The target is a bacterial CENP-V/GFA domain-containing protein.

Target sequence: MSNAASEHTTTTPGIRTYKGSCACHAVRFEADFDPSAGTTQCNCTICTKTRWWGIIVKPSAFRLVAGEEVLGDYSRYEAGHARFCKTCGIRVFGHGNIPELGGEFCSVNLNCLDDADLTGVPVTYLDGRHDTWAQIGATTYVDPFSAATRA

Starting minibinder sequence: GKSLREQAFMLVDELHRALKEKGLMGEMPYAMLMAIRARVPELETDAELRKFNAALRREIARVRQ

The two are predicted to dock like this:
Amino acid sequence: MSNAASEHTTTTPGIRTYKGSCACHAVRFEADFDPSAGTTQCNCTICTKTRWWGIIVKPSAFRLVAGEEVLGDYSRYEAGHARFCKTCGIRVFGHGNIPELGGEFCSVNLNCLDDADLTGVPVTYLDGRHDTWAQIGATTYVDPFSAATRA
Amino acid sequence: GKSLREQAFMLVDELHRALKEKGLMGEMPYAMLMAIRARVPELETDAELRKFNAALRREIARVRQ
């Protein structure tokens, strides 16, 4: 039976369920999104130091599966929270909300996805260093280890 | 005169400026601003837009305190 082939033949291929985890796998999550809709990286201090590569999803598309008891929280502005595994240090996802405004979000660290092939995904580079948050570049992701291994 | 929807977009930009002035910008505040901005076209009535704009003005004031 070719279950792998049938998993790739749906009529709505854009949105898929991705599984992710921290390095020690104590924190695990699922999220539904279409990475071709766009992903971001930024040159701000926190993104540079953590190598953050993100996509924003609605909270209804995000599910924490395990590890709430070991999640840390970094927040400078009360409406936004960056969550990391306290055991292994990996920044896994973020979330936030201002109830009167709606605008609830989750932000997923794509580097935490398990078994995902992100080749061909658009990446937008943002200028967070100067707080303009304007696009300063773009690329299409290429897995450098896959290319190096198969050349 | 600016429409209520135009005012909403202007107020989101002002919230961004307020966060910048206070040194509070970062990837998560940016994600928040994008999520809030995406709400503006979803608001269908003037009553919804007025309530949304009032909430934006309150948050801007709170940030600037």

Nothing here has been measured: the structures and all effects on binding are computed predictions.

The first mutant is E27Y. In the starting design, our initial reference, E27 on binder helix 2 lies against target C47 and W52 and forms a salt bridge with R91. On a first look, the mutation is predicted to be binding-neutral. The tyrosine keeps C47 and W52 and adds target T40 and I56, so the extra packing may offset the lost salt bridge. The reference is unchanged.

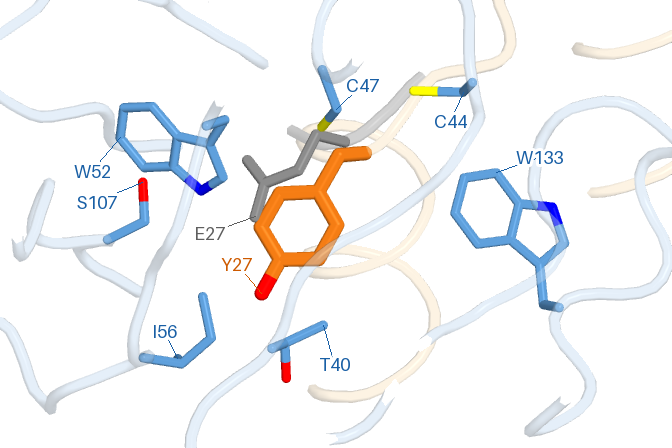
E27Y near target T40, C47, W52 and I56, with the old side chain in gray, the new one in orange and target residues in blue. Each close-up shows one of several predicted models, with close polar atoms joined by dashes; the text goes by what most predictions agree on, which may be fewer bonds.

L24A+R39K alters binder loop residue L24, which rests on target Y77, and helix 2 residue R39, which hydrogen-bonds to the backbone of target L101. In this mutant, interaction with the target is expected to be disfavoured. Both new side chains only graze the target. Shortening probably costs them useful contacts, though we cannot apportion the loss between them.

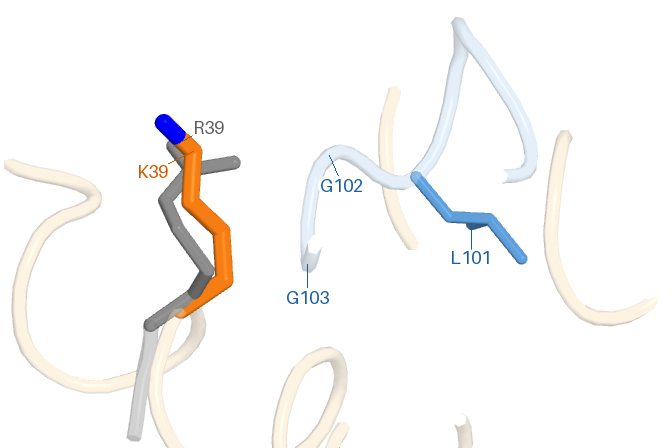
R39K beside target L101, G102 and G103.

L19H replaces a leucine on binder helix 1 that contacts target Y77. After this mutation, the predicted affinity is lower. Histidine hardly reaches Y77, which suggests that a polar ring is a poor substitute for a nonpolar chain against this tyrosine.

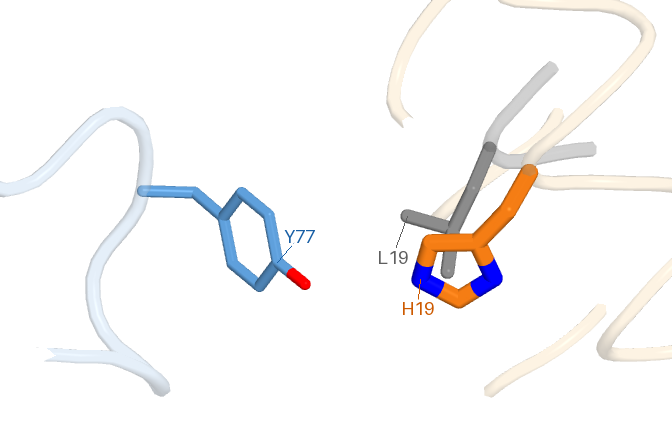
L19H next to target Y77.

E27F returns to the binder glutamate that touches target C47 and W52 and pairs with R91. The modelled grip on the target neither tightens nor loosens. Phenylalanine sits against target C47, W52 and W133. As with tyrosine, aromatic packing appears to be a fair exchange for the charge pair, and E27 stays.

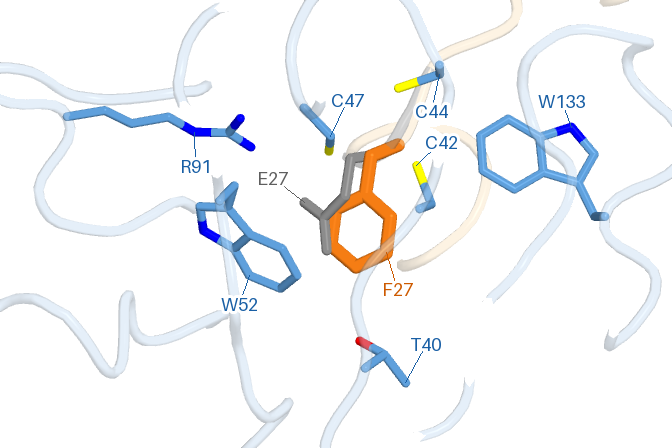
E27F among target C47, W52, R91 and W133.

In M25A+E59Q, the binder's original loop methionine lies against target D131 and W133, with a backbone hydrogen bond to R76. E59, on binder helix 3, hydrogen-bonds to target Y77, touches I98 and sits near the like-charged E78. Relative to the reference, the pair makes the predicted interaction weaker. Q59 keeps the Y77 and I98 contacts, whereas A25 scarcely meets the target. The loop mutation is thus the likelier cause, although it is not tested alone.

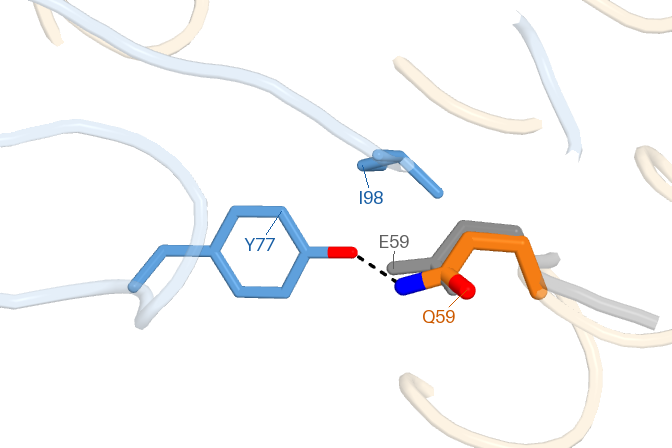
E59Q with target Y77 and I98.

M28E puts a charge on binder helix 2, where methionine is surrounded by target W52, G80, A82, G94, F105 and S107. By prediction, it seems to help binding. The glutamate keeps much of that packing, adds target H81 and forms a salt bridge with R91. A largely uncharged pocket can plausibly favour an acid when an arginine lies within reach. This mutant becomes the reference.

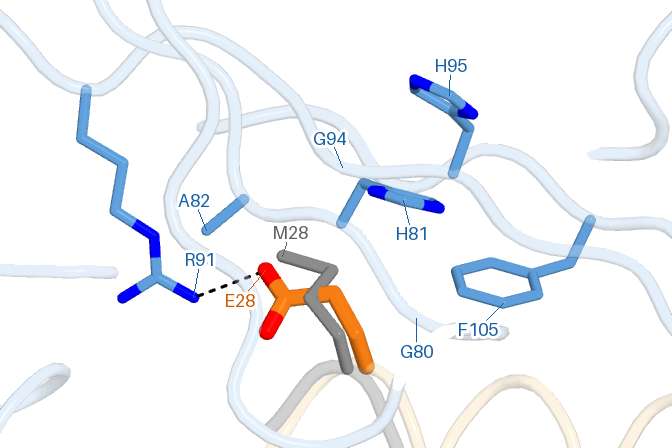
M28E among target G80, H81, A82, R91 and F105.

H16Y changes a histidine on binder helix 1 that hydrogen-bonds to the backbone of target D131 and leans on W133. Interaction with the target is expected to be unaffected. Tyrosine bonds to the backbone of target D131 and T132 but gives up W133, apparently an even trade. We keep H16.

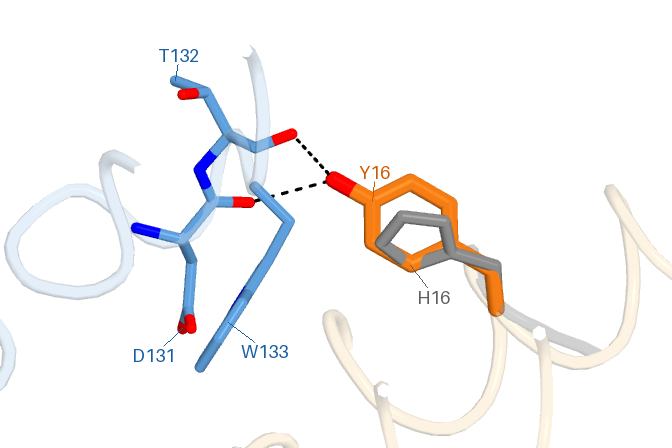
H16Y beside target D131, T132 and W133.

Consider E27Y+L56A. Binder E27 now touches target C47 and W52, pairs with R91 and hydrogen-bonds to S107, while L56 on binder helix 3 contacts target L101. After the two mutations, the computed affinity is higher, and both enter the reference. Y27 lies against target C47, W52 and I56, and A56 has little contact with L101.

Recall that E27Y alone is neutral in the starting design. Perhaps, with binder E28 now serving target R91, a second acid next door is redundant and a ring is more useful. But L56A is never isolated and may contribute, so the gain belongs to the pair.

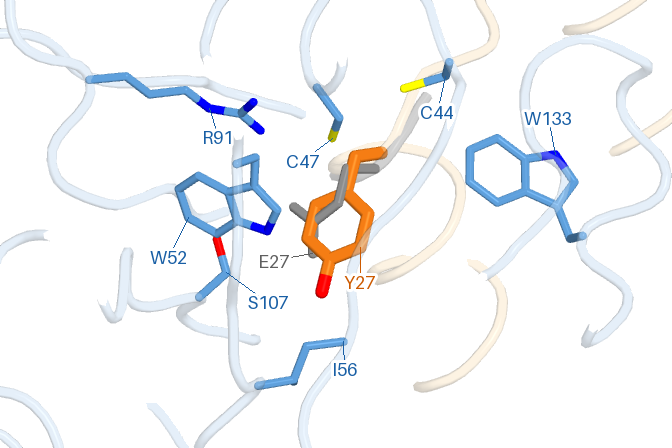
E27Y with target C47, W52, I56, R91 and S107.

K20R exchanges basic residues on binder helix 1, where the lysine rests against target D131. The predicted grip is neither tighter nor looser. Arginine makes the same contact with the same charge, which probably explains the tie, and K20 remains.

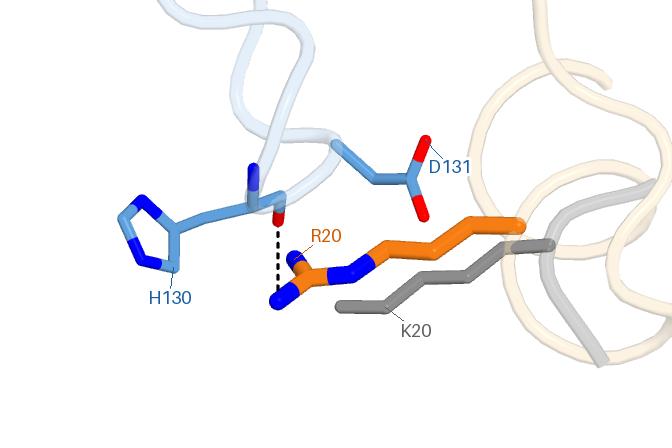
K20R near target H130 and D131.

L19M revisits the binder leucine beside target Y77. Relative to the reference, the modelled interaction is neither stronger nor weaker. Methionine, unlike histidine, maintains the packing on Y77, consistent with a preference for nonpolar side chains here. Leucine is retained.

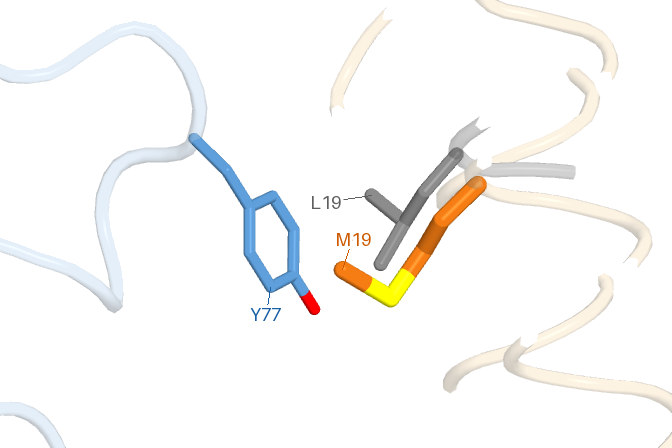
L19M next to target Y77.

A31P replaces an alanine on binder helix 2 that fits against target I56 and F105. In the prediction, it seems binding-neutral. Proline touches the same two residues. It often disrupts helices, but may be tolerated because it is compact and fairly near the start of this one. The reference keeps alanine.

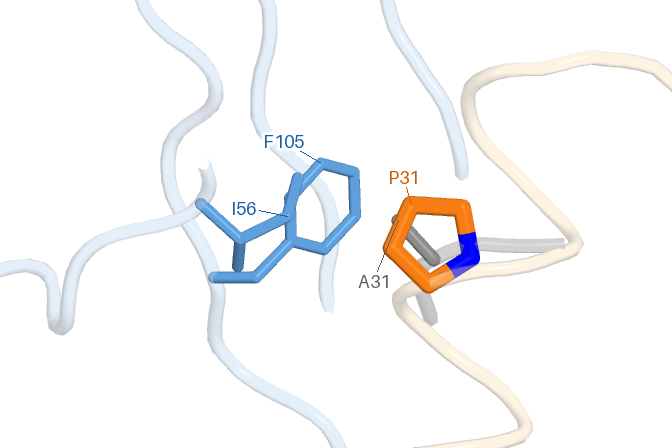
A31P against target I56 and F105.

L15M concerns a leucine on binder helix 1 that only brushes target Y77 and L101. With this mutation, the interaction is predicted to be unaffected. Methionine does reach L101, but binder R39 loses its hydrogen bond to that residue. Such small shifts may cancel, and the mutation is not carried forward.

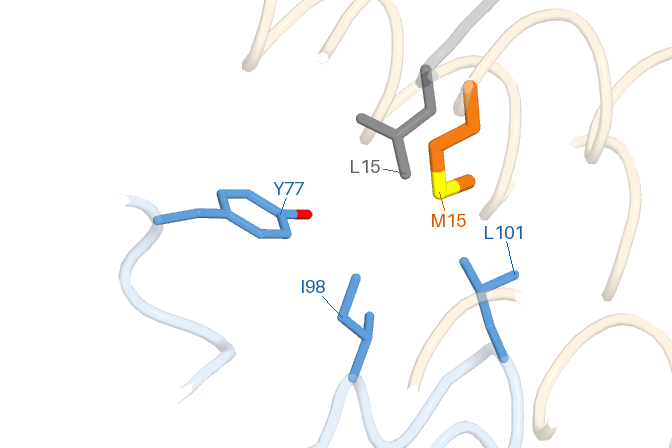
L15M near target Y77, I98 and L101.

P29M removes a proline early in binder helix 2 that contacts target Y77. Afterwards, the computed affinity is about the same. Methionine touches target Y77 and A79, while binder M32 loses its own contact with Y77, so packing seems merely redistributed. P29 stays.

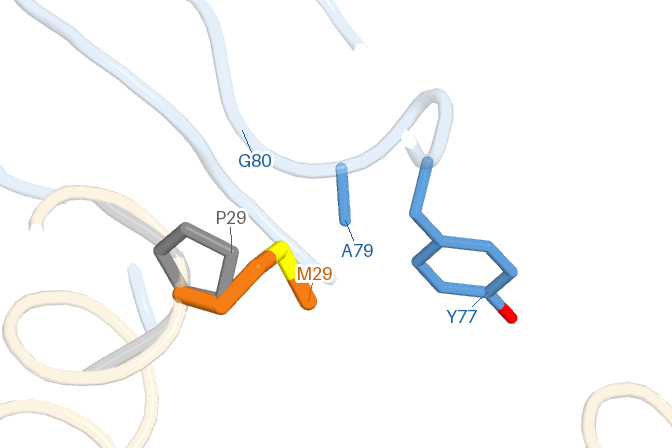
P29M beside target Y77, A79 and G80.

M25N makes a binder loop position polar, where methionine lies against target D131 and W133. The expected grip neither tightens nor loosens. Asparagine lets go of W133 but stays against D131 and hydrogen-bonds to it, possibly compensating in a way that alanine cannot. The reference is unchanged.

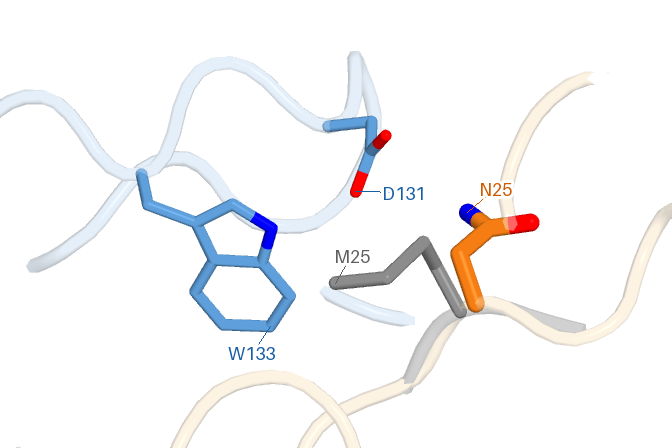
M25N with target D131 and W133.

R39N shortens the arginine on binder helix 2 that touches target L101 and hydrogen-bonds to its backbone. Relative to the reference, it makes the predicted interaction stronger, and we carry it forward. Asparagine preserves the hydrogen bond and settles against target G102. A short side chain may make this bond at less cost in flexibility than arginine, whose bond comes and goes among the earlier mutants.

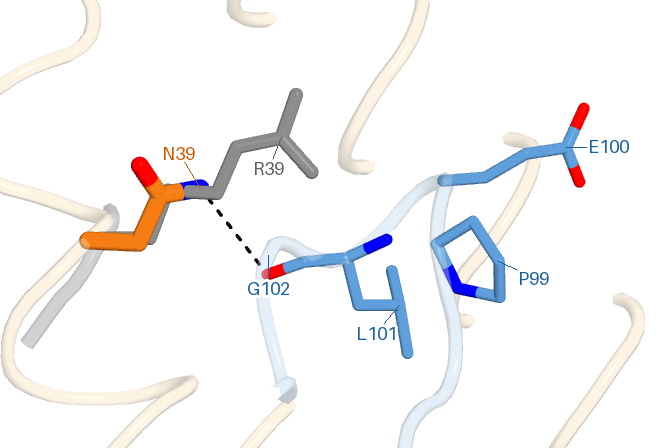
R39N alongside target P99, E100, L101 and G102.

Y27L+I36N changes two residues on binder helix 2. Y27 now hydrogen-bonds to target T40 and touches C47 and W52, and I36 contacts target L101 and G103. The prediction suggests that the pair hurts binding. L27 keeps C47 and W52 but loses the T40 bond, while N36 keeps both neighbours and adds a bond to the G103 backbone. Losing the ring or placing an amide against target L101 could be responsible, but the contacts do not settle it.

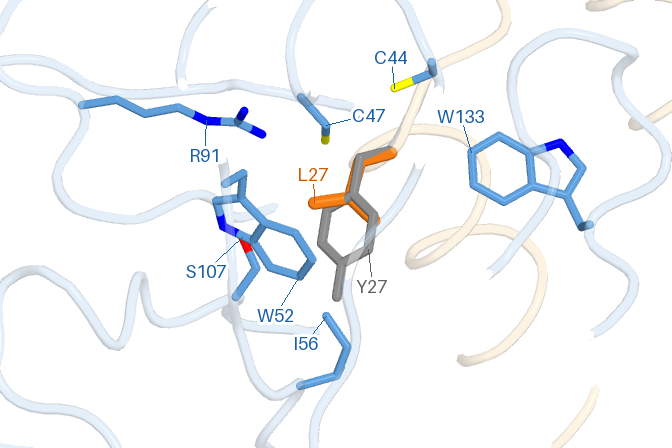
Y27L among target C47, W52 and I56.

In G26I+Y30V, the binder's original loop glycine has only a glancing contact with target W133, and Y30 on helix 2 lies against target L126 and W133. In this mutant, interaction is predicted to be strongly disfavoured. I26 reaches target I46, Y74 and R76, V30 keeps only W133, and binder M25 loses its hold on target R76 and W133. A branched residue in place of glycine may distort the loop, and valine covers less surface than tyrosine. Either could outweigh the new contacts.

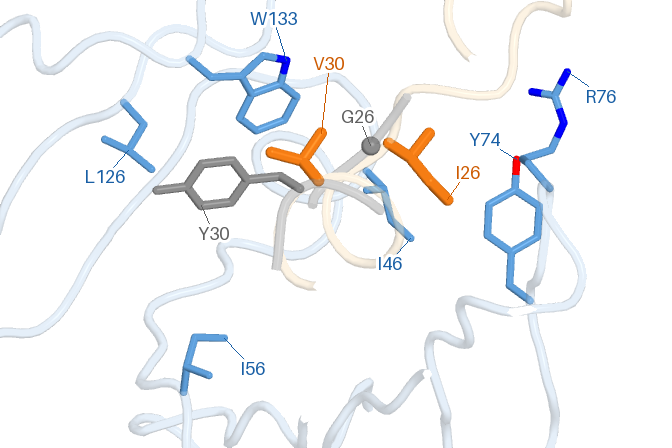
G26I+Y30V with target I46, Y74, R76, L126 and W133.

N39L+F52L replaces binder N39, which bonds to the backbone of target L101 and touches G102, and F52 on binder helix 3, which also contacts L101. After these mutations, the predicted affinity is lower. L52 still meets L101, but L39 makes no lasting contact with the target. Leucine's side chain cannot hydrogen-bond, making position 39 the likelier cause, though F52L may share in the loss.

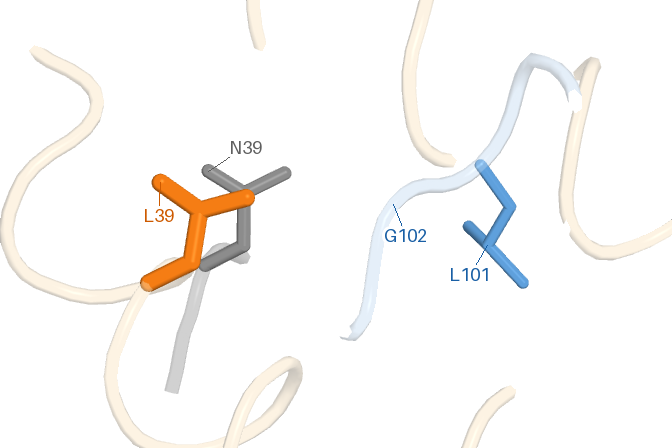
N39L beside target L101 and G102.

The best design overall is E27Y+M28E+R39N+L56A. It is predicted to bind far better than the starting design, and its interface is modelled with confidence.

Final sequence: GKSLREQAFMLVDELHRALKEKGLMGYEPYAMLMAIRANVPELETDAELRKFNAAARREIARVRQ

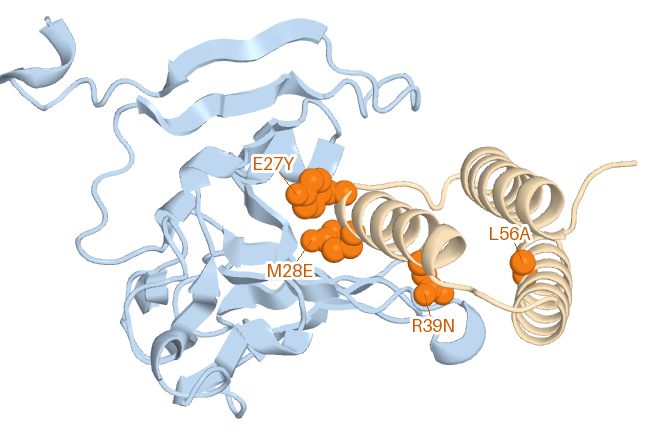
The whole final complex, with the target in pale blue, the binder in pale orange and side chains that differ from the start as orange spheres.

What does this target want from a binder? The predictions favour an interface centred on binder helix 2, with an acid at position 28 to pair with target R91 and a short hydrogen-bonding side chain at 39 for the backbone of target L101. Tyrosine at binder position 27 suits target T40, C47 and W52, although a gain appears only alongside E28 and A56. Binder Y30 covers target L126 and W133, a compact residue at 31 fits target I56 and F105, and nonpolar M32 and I36 extend the helix's packing.

Around this centre, the predictions favour leucine or methionine at binder position 19 against target Y77, and a side chain at 25 that can engage target D131. In the final model, binder helix 3 adds polar contacts, from R58 to target E100, E59 to target Y77 and R62 to target E78.

The predictions argue against histidine at binder position 19. With less certainty, since these mutations come in pairs, they also argue against trimming loop residues 24 and 25 to alanine and against giving up the hydrogen bond at 39. They disfavour Y27L+I36N and, most strongly, a bulky replacement for G26 combined with loss of the Y30 ring.